# Substitutions in a nanobody against a PPOX class F420-dependent oxidoreductase

The target was a PPOX class F420-dependent oxidoreductase from Amycolatopsis.

Target sequence: MAKNAPPRRLDDAALSDFLAGHTFGALATVKRDGRPHLSTVLYAWDPETREIRISTTEDRLKVKQLRNNPTASLYVSSADHWSFAVVEGTAELSEVTRTPEGERRLYITLKTDKLYGTALDIA

Starting nanobody, numbered sequentially: QVQLQESGGGLVQPGGSLRLSCAASGDISSLEATGWYRQSPGKQRELVATIIIVIGPSHVYSVKGRFTISRENAKNAWYLQMNSLKPEDTGVYYCHAIGRDLRRSWGQGTQVTVSS

In silico complex, binder last:
Amino acid sequence: MAKNAPPRRLDDAALSDFLAGHTFGALATVKRDGRPHLSTVLYAWDPETREIRISTTEDRLKVKQLRNNPTASLYVSSADHWSFAVVEGTAELSEVTRTPEGERRLYITLKTDKLYGTALDIA
Amino acid sequence: QVQLQESGGGLVQPGGSLRLSCAASGDISSLEATGWYRQSPGKQRELVATIIIVIGPSHVYSVKGRFTISRENAKNAWYLQMNSLKPEDTGVYYCHAIGRDLRRSWGQGTQVTVSS
């Protein structure tokens, strides 16, 4: 019986392509007591600036937390959960704008400090 | 849940162009994201391009510079302009929306075939 290949580390180009090909991730932010907070986010990856952008409403907990501590990580997984990429970074928050519907929104820019991930080739 | 209908697919020669349209059944201005996926023969459905509210458009590397996503809120529609088409772009193209609750909505798909 043949065994599956071991996980392989993704290089920078493969990680960038992985991020560009997905839309959902888990954002880890830091609460005042130091505990990680996790939330599902939609994101965009810009391979030229190497930044993550997340659109959100002003009233979300992640926004309050990032104002206190801009340290964050984004975890992005393949559909089968065996491949992933992580962006560790420092967040910047845009100015709040009002949509035509009156909603108060902003975007988070996560500046990449470290990018890593692995893939598992499943037979 | 918004209902989506694609149009604009067809047969085209390599190097040619097509414009796909997605018509939504309701107001799209509050959708979190509007986008396009494709499914090539023997492959899983994959992201092509998306517009996320406030952030704007993004495209996967394989189509960057050749495809352009755009959105017209007043017409409850978004589009994919496909230029410099290649045989590997062949597949079923699905419009896709993500609501405020992060639910996904899909169209029925439109076939794009790039062949001599």
């Amino acid at each position: 019986m043949a065994k599956n290949a071991p996980p392989r580390r993704l290089d920078d180009a493969a990680l960038s392509d992985f991020l560009a090909g997905h839309t959902f991730g888990a954002l880890a932010t830091v609460k005042r007591d130091g505990r990680p907070h996790l939330s599902t986010v939609l994101y965009a990856w810009d391979p030229e600036t190497r930044e993550i952008r997340i659109s959100t409403t002003e009233d979300r907990l992640k926004v309050k937390q990032l104002r206190n501590n801009p340290t964050a990580s984004l975890y992005v997984s393949s559909a089968d959960h065996w491949s992933f990429a992580v962006v560790e970074g420092t967040a910047e928050l845009s100015e709040v704008t009002r949509t035509p519907e009156g909603e108060r929104r902003l975007y988070i820019t996560l500046k990449t400090d470290k990018l890593y991930g692995t893939a598992l080739d499943i037979a | 849940q918004v209902q989506l209908q694609e149009s604009g697919g067809g047969l085209v020669q390599p190097g040619g162009s097509l414009r796909l349209s997605c018509a939504a059944s309701g107001d799209i201005s509050s959708l979190e994201a509007t986008g396009w996926y494709r499914q090539s023969p023997g492959k899983q459905r994959e992201l092509v391009a998306t517009i996320i509210i406030v952030i704007g458009p993004s495209h996967v590397y394989s189509v960057k510079g050749r495809f352009t996503i755009s959105r017209e809120n007043a017409k409850n529609a978004w589009y994919l302009q496909m230029n410099s088409l290649k045989p590997e772009d062949t597949g079923v193209y699905y419009c896709h929306a993500i609501g405020r609750d992060l639910r996904r909505s899909w169209g029925q798909g439109t076939q794009v075939t790039v062949s001599s």

All structures and binding outcomes described here were computed rather than measured.

## The loops around target R105

I53K/R100K gave a far worse predicted binder. In the starting nanobody, I53 of CDR2 made a backbone hydrogen bond to target S55 and lay against target R105, while R100 of CDR3 formed a salt bridge with target E103. The variant could not be placed reliably on the target. A lysine beside target R105 may have been repelled, but neither substitution was tested alone.

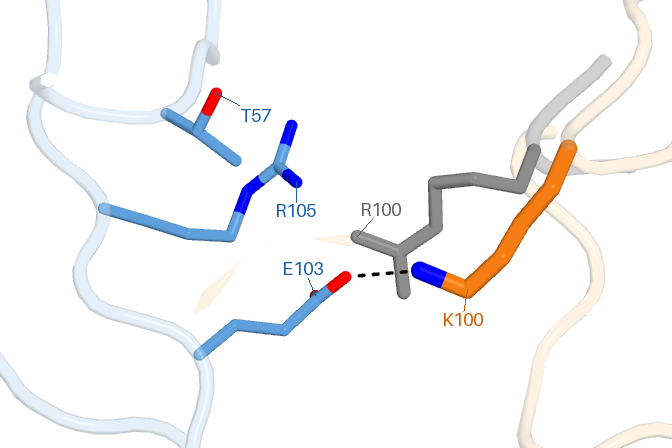
R100K near target T57, E103 and R105, with the old side chain in gray, the new one in orange and target residues in blue. Only one of the repeated predictions is pictured each time, with dashes for its possible hydrogen bonds; the text counts only contacts that most of the models share.

When E32P was made, the nanobody was predicted to bind far worse. E32 of CDR1 had rested on target L42 and paired with target R105, whereas the variant yielded no dependable model of the complex. Proline removed the charge and may also have distorted the backbone.

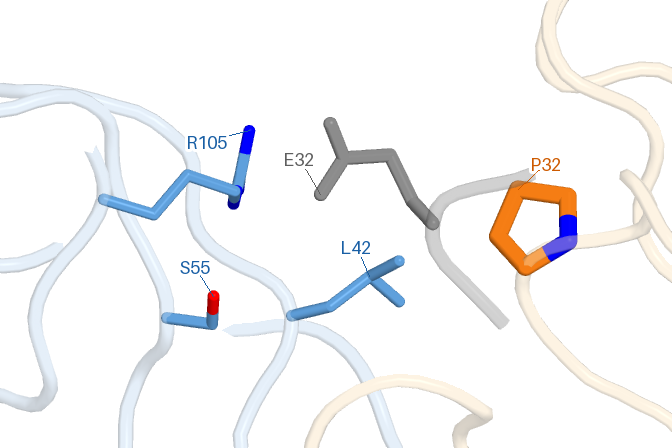
E32P with target L42, S55 and R105.

With E32D engineered in, the target was expected to find the nanobody a looser partner. Aspartate still touched target L42 but lost the salt bridge to target R105, and a new contact between binder V54 and target Y107 did not compensate. Since the charge was unchanged, the side chain, shorter by one methylene group, probably lacked the necessary reach.

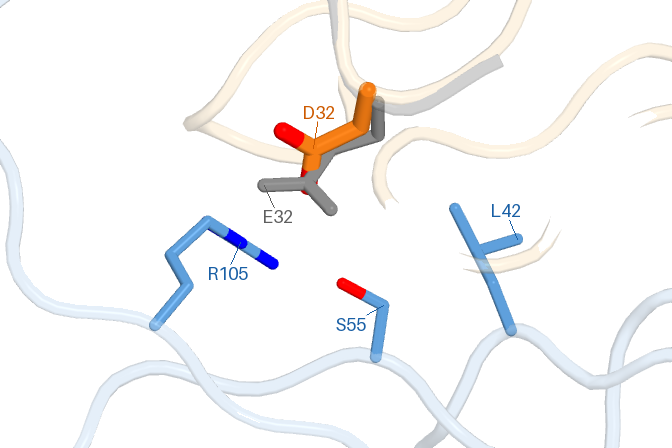
E32D with target L42, S55 and R105.

V54G produced a better predicted binder. The CDR2 valine had leaned on target R105, whereas glycine only grazed target S55 and Y107. Framework L47 also exchanged target T23 for H22. These contacts did not readily explain the gain, although glycine's backbone freedom may have let the loop settle more comfortably. This variant became the incumbent, and V54G was carried forward.

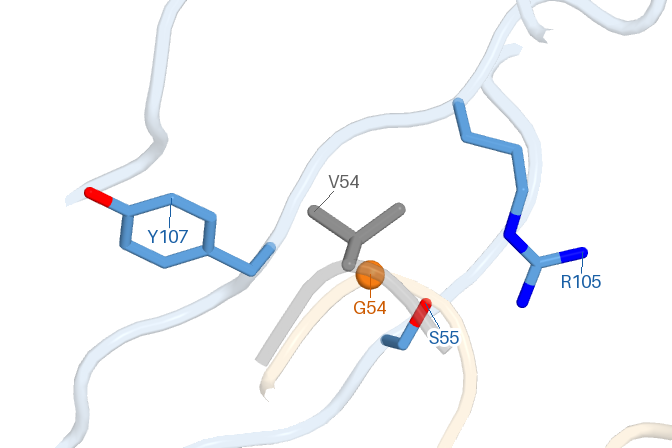
V54G with target S55, R105 and Y107.

## CDR2 beside target A44

Once I52M/S58D was added, modelled binding was far worse than the incumbent's. Binder I52 had nestled against target L42, Y43 and A44, and binder S58 had brushed that same alanine. No trustworthy arrangement emerged for the variant. A flexible methionine might have fitted less snugly, or aspartate might have been costly to desolvate beside a methyl group.

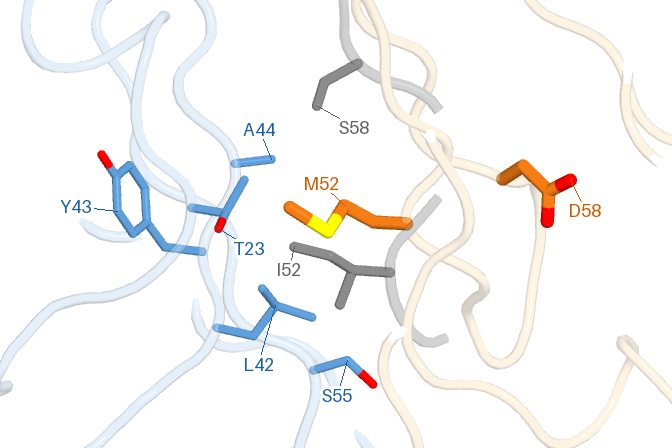
I52M/S58D with target T23, L42, Y43, A44 and S55.

S58I offered the target a looser predicted partner. Isoleucine pressed more fully on target A44 than serine had, binder I55 also reached that alanine, and binder G54 gained a backbone hydrogen bond to target Y107. However, binder I53 lost its packing against target R105. The added bulk may have shifted the loop at a cost that the new contacts did not repay.

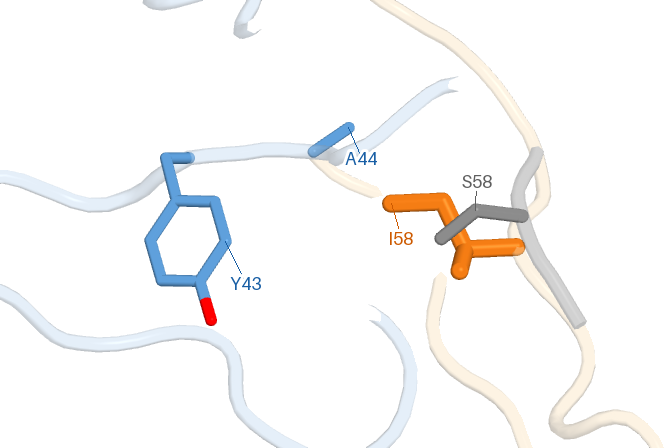
S58I with target Y43 and A44.

## Charged contacts and the surface around target L42

S29R/R100S made a worse binder in the prediction. In CDR1, arginine turned the hydrogen bond to target E101 into a salt bridge. In CDR3, serine gave up the bridge to target E103 and found no lasting partner, while binder L102 left target F24. The lost bridge was a plausible cause, though this pair could not establish it.

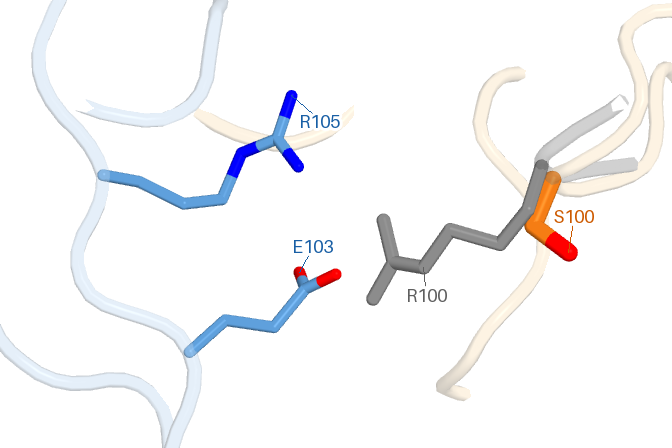
R100S with target E103 and R105.

When I52F/I98Y was introduced, the nanobody was expected to bind worse. Binder F52 kept target L42, Y43 and A44 and added T23, while binder Y98 covered target F24 and L42 as isoleucine had. Binder L47 and I55 gained target T23 and A44, respectively, but binder I53 slipped off target R105. The aromatic rings may have been too bulky for surfaces that suited aliphatic side chains.

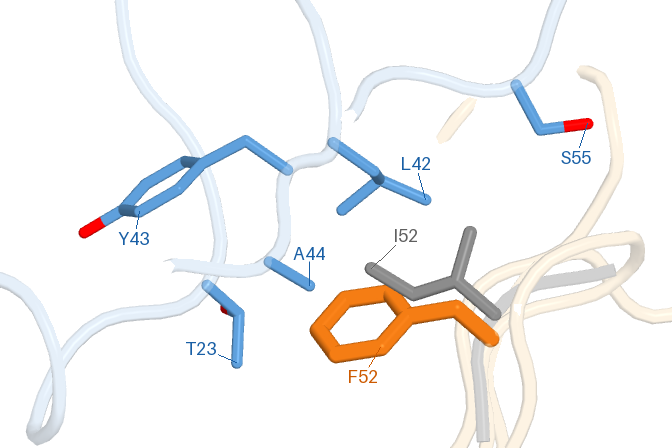
I52F with target T23, L42, Y43, A44 and S55.

With E32S/S58L built in, the target had a looser modelled partner. Binder S32 lost the salt bridge to target R105 and only skimmed target L42. Binder L58 and I55 settled on target A44, but binder L47, I52 and I53 lost their packing on target H22, Y43 and R105, respectively. Both positions had suffered from single substitutions earlier, so either could have contributed.

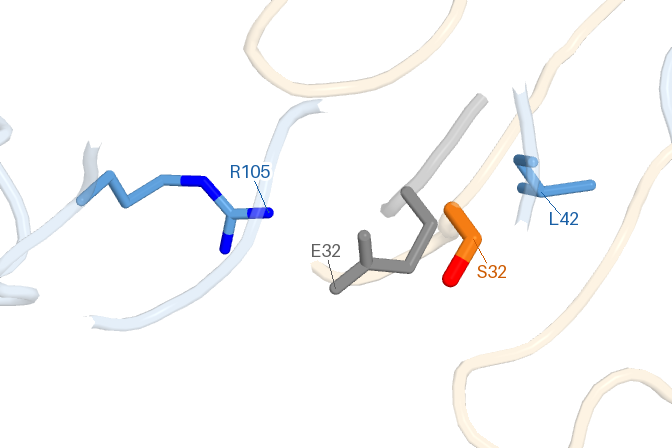
E32S with target L42 and R105.

R100D yielded a worse predicted binder. Arginine had bridged to target E103 despite lying near the positive target R105. Aspartate removed that repulsion but engaged neither residue consistently. Binder I55 gained target A44, and binder I53 lost target R105. The bridge therefore appeared to be worth more than the nearby like charge cost.

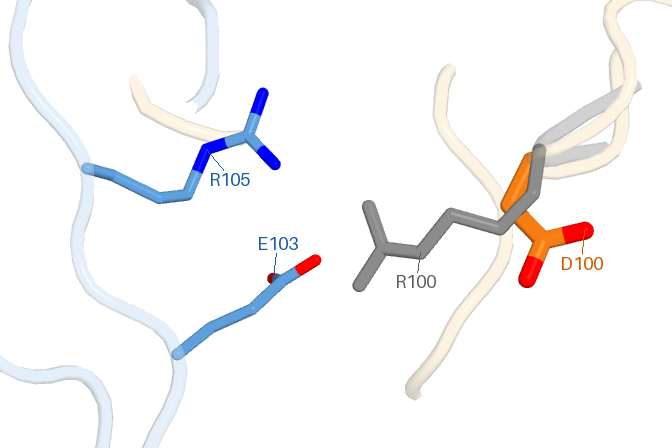
R100D with target E103 and R105.

## Nonpolar packing along the target strands

When I98G/L102P was made, predicted binding was far worse. Binder I98 and L102 had both covered target F24 and L42, with the leucine also reaching target T40, and neither replacement held a stable contact. Binder E32 and R100 lost their salt bridges, the arginine ending up near the like charge of target R60. New packing by binder A33 and I55 did not make up the loss. The nonpolar CDR3 pair probably helped to position the wider interface.

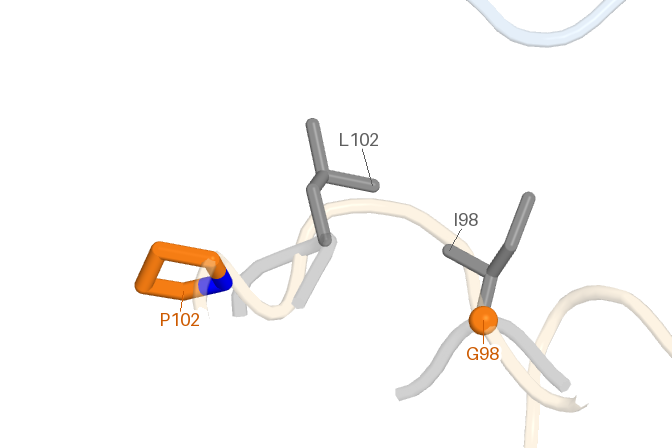
I98G/L102P, with the old binder laid onto the new pose and no target residue close enough to draw.

T50S/I53F presented the target with a looser partner in the computation. Binder position 50 stayed in marginal contact with target T23. Binder F53 retained the backbone hydrogen bond to target S55 and the packing on target R105 while adding target T99, and binder I55 gained target A44. The contacts did not account for the decline.

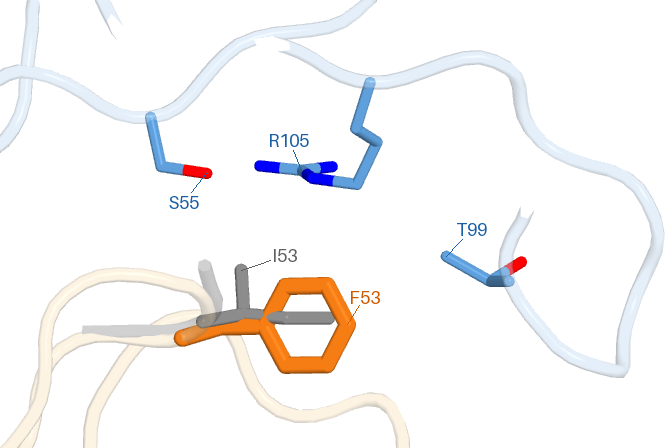
I53F with target S55, T99 and R105.

I55F/R100Y resulted in a far worse predicted binder. Binder I55 had lain along target R53, I54 and S55, but the variant had no reliable binding mode to inspect. Phenylalanine may have crowded that strand, and tyrosine could not have replaced the salt bridge to target E103.

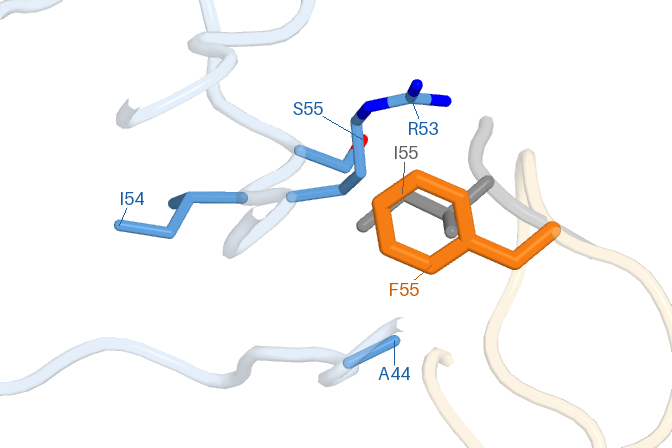
I55F with target A44, R53, I54 and S55.

## CDR3 at target F24, and the CDR1 contacts

After I98W/L102Q, the nanobody was predicted to bind worse. Binder W98 spanned target F24, T40 and L42, whereas binder Q102 abandoned that patch for a glancing contact with target R60. Binder A33 and Q44 gained target L42 and D80, respectively, but binder E32 approached the like charge of target E103, and binder I53 lost target R105. A larger ring apparently could not stand in for the neighboring leucine.

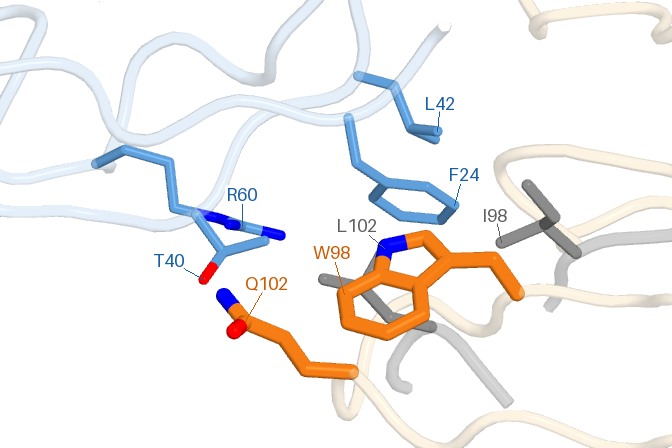
I98W/L102Q with target F24, T40, L42 and R60.

With S29R/I98V engineered in, the target was expected to find the nanobody a tighter partner. Binder R29 replaced a hydrogen bond with a salt bridge to target E101, and the smaller V98 preserved contact with target F24 and L42, although binder L102 left F24. Neither substitution could be credited alone, but the result suggested that R100S had been the liability in S29R/R100S. This variant became the incumbent, with both substitutions joining V54G.

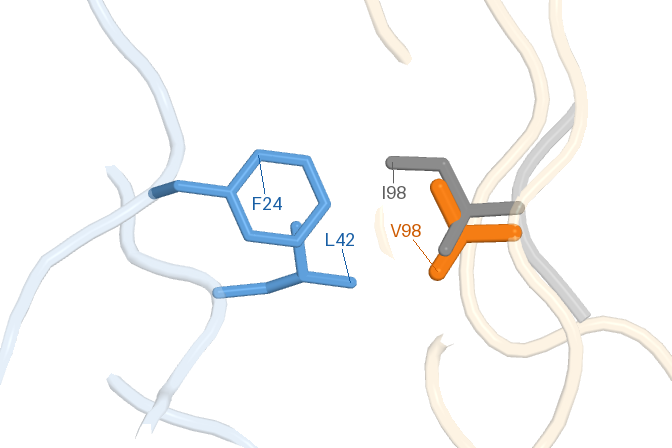
I98V with target F24 and L42.

E32I/L102R gave a worse modelled binder. Binder I32 kept target L42 but could not pair with target R105. Binder R102 traded packing on target T40 and L42 for proximity to the positive target R60, and binder V98 lost target F24. Lost attraction, lost packing and new repulsion probably all contributed.

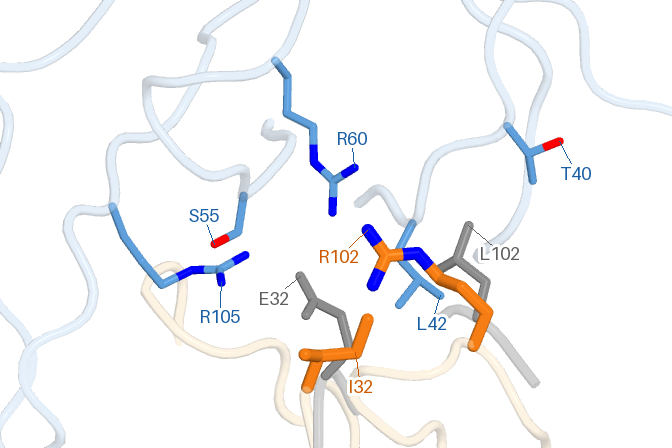
E32I/L102R with target T40, L42, S55, R60 and R105.

When R104Q was made, the nanobody was predicted to bind about equally well. Glutamine rested on target F24 as arginine had, suggesting that this contact did not need a positive charge. The incumbent was retained.

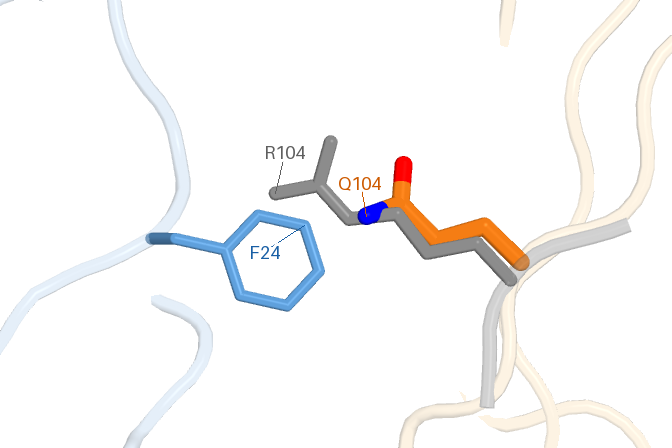
R104Q with target F24.

## The interface as a whole

The best design carried S29R/V54G/I98V. Its interface was modelled with confidence, and it was predicted to bind far better than the starting nanobody.

Final sequence: QVQLQESGGGLVQPGGSLRLSCAASGDIRSLEATGWYRQSPGKQRELVATIIIGIGPSHVYSVKGRFTISRENAKNAWYLQMNSLKPEDTGVYYCHAVGRDLRRSWGQGTQVTVSS

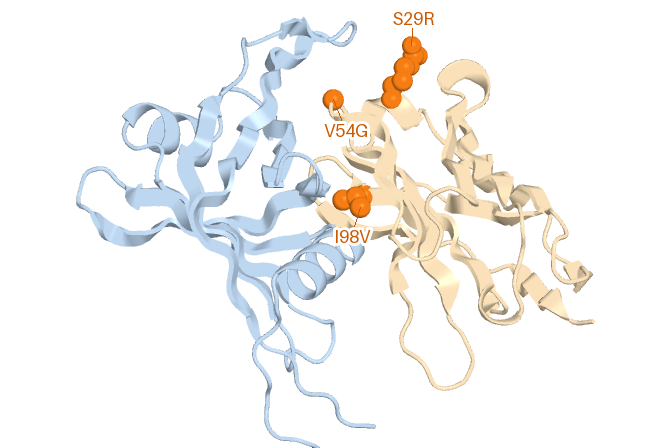
The final complex, with the target in pale blue, the binder in pale orange and the side chains changed by S29R/V54G/I98V as orange spheres.

The predictions favored aliphatic side chains of moderate size against the target's strands: binder I52 on target L42 and Y43, binder I55 along target R53 to S55, and binder V98 and L102 over target F24, T40 and L42. Binder I53 supplied a backbone hydrogen bond to target S55, and glycine was preferred to valine at position 54.

Around this packing they favored complementary charges, with binder E32 reaching target R105 and binder R100 paired with target E103. Binder R29 opposite target E101 was favored in combination with V98, while position 104 accepted either arginine or glutamine.

They disfavored shortening or neutralizing binder E32, replacing R100 and enlarging S58. Variants that put aromatic rings at binder positions 52, 53, 55 or 98, or replaced L102, also fared worse, although each carried a second substitution. On this target, extra contacts seldom improved predicted binding, and preserving the salt bridges and existing fit appeared to matter more.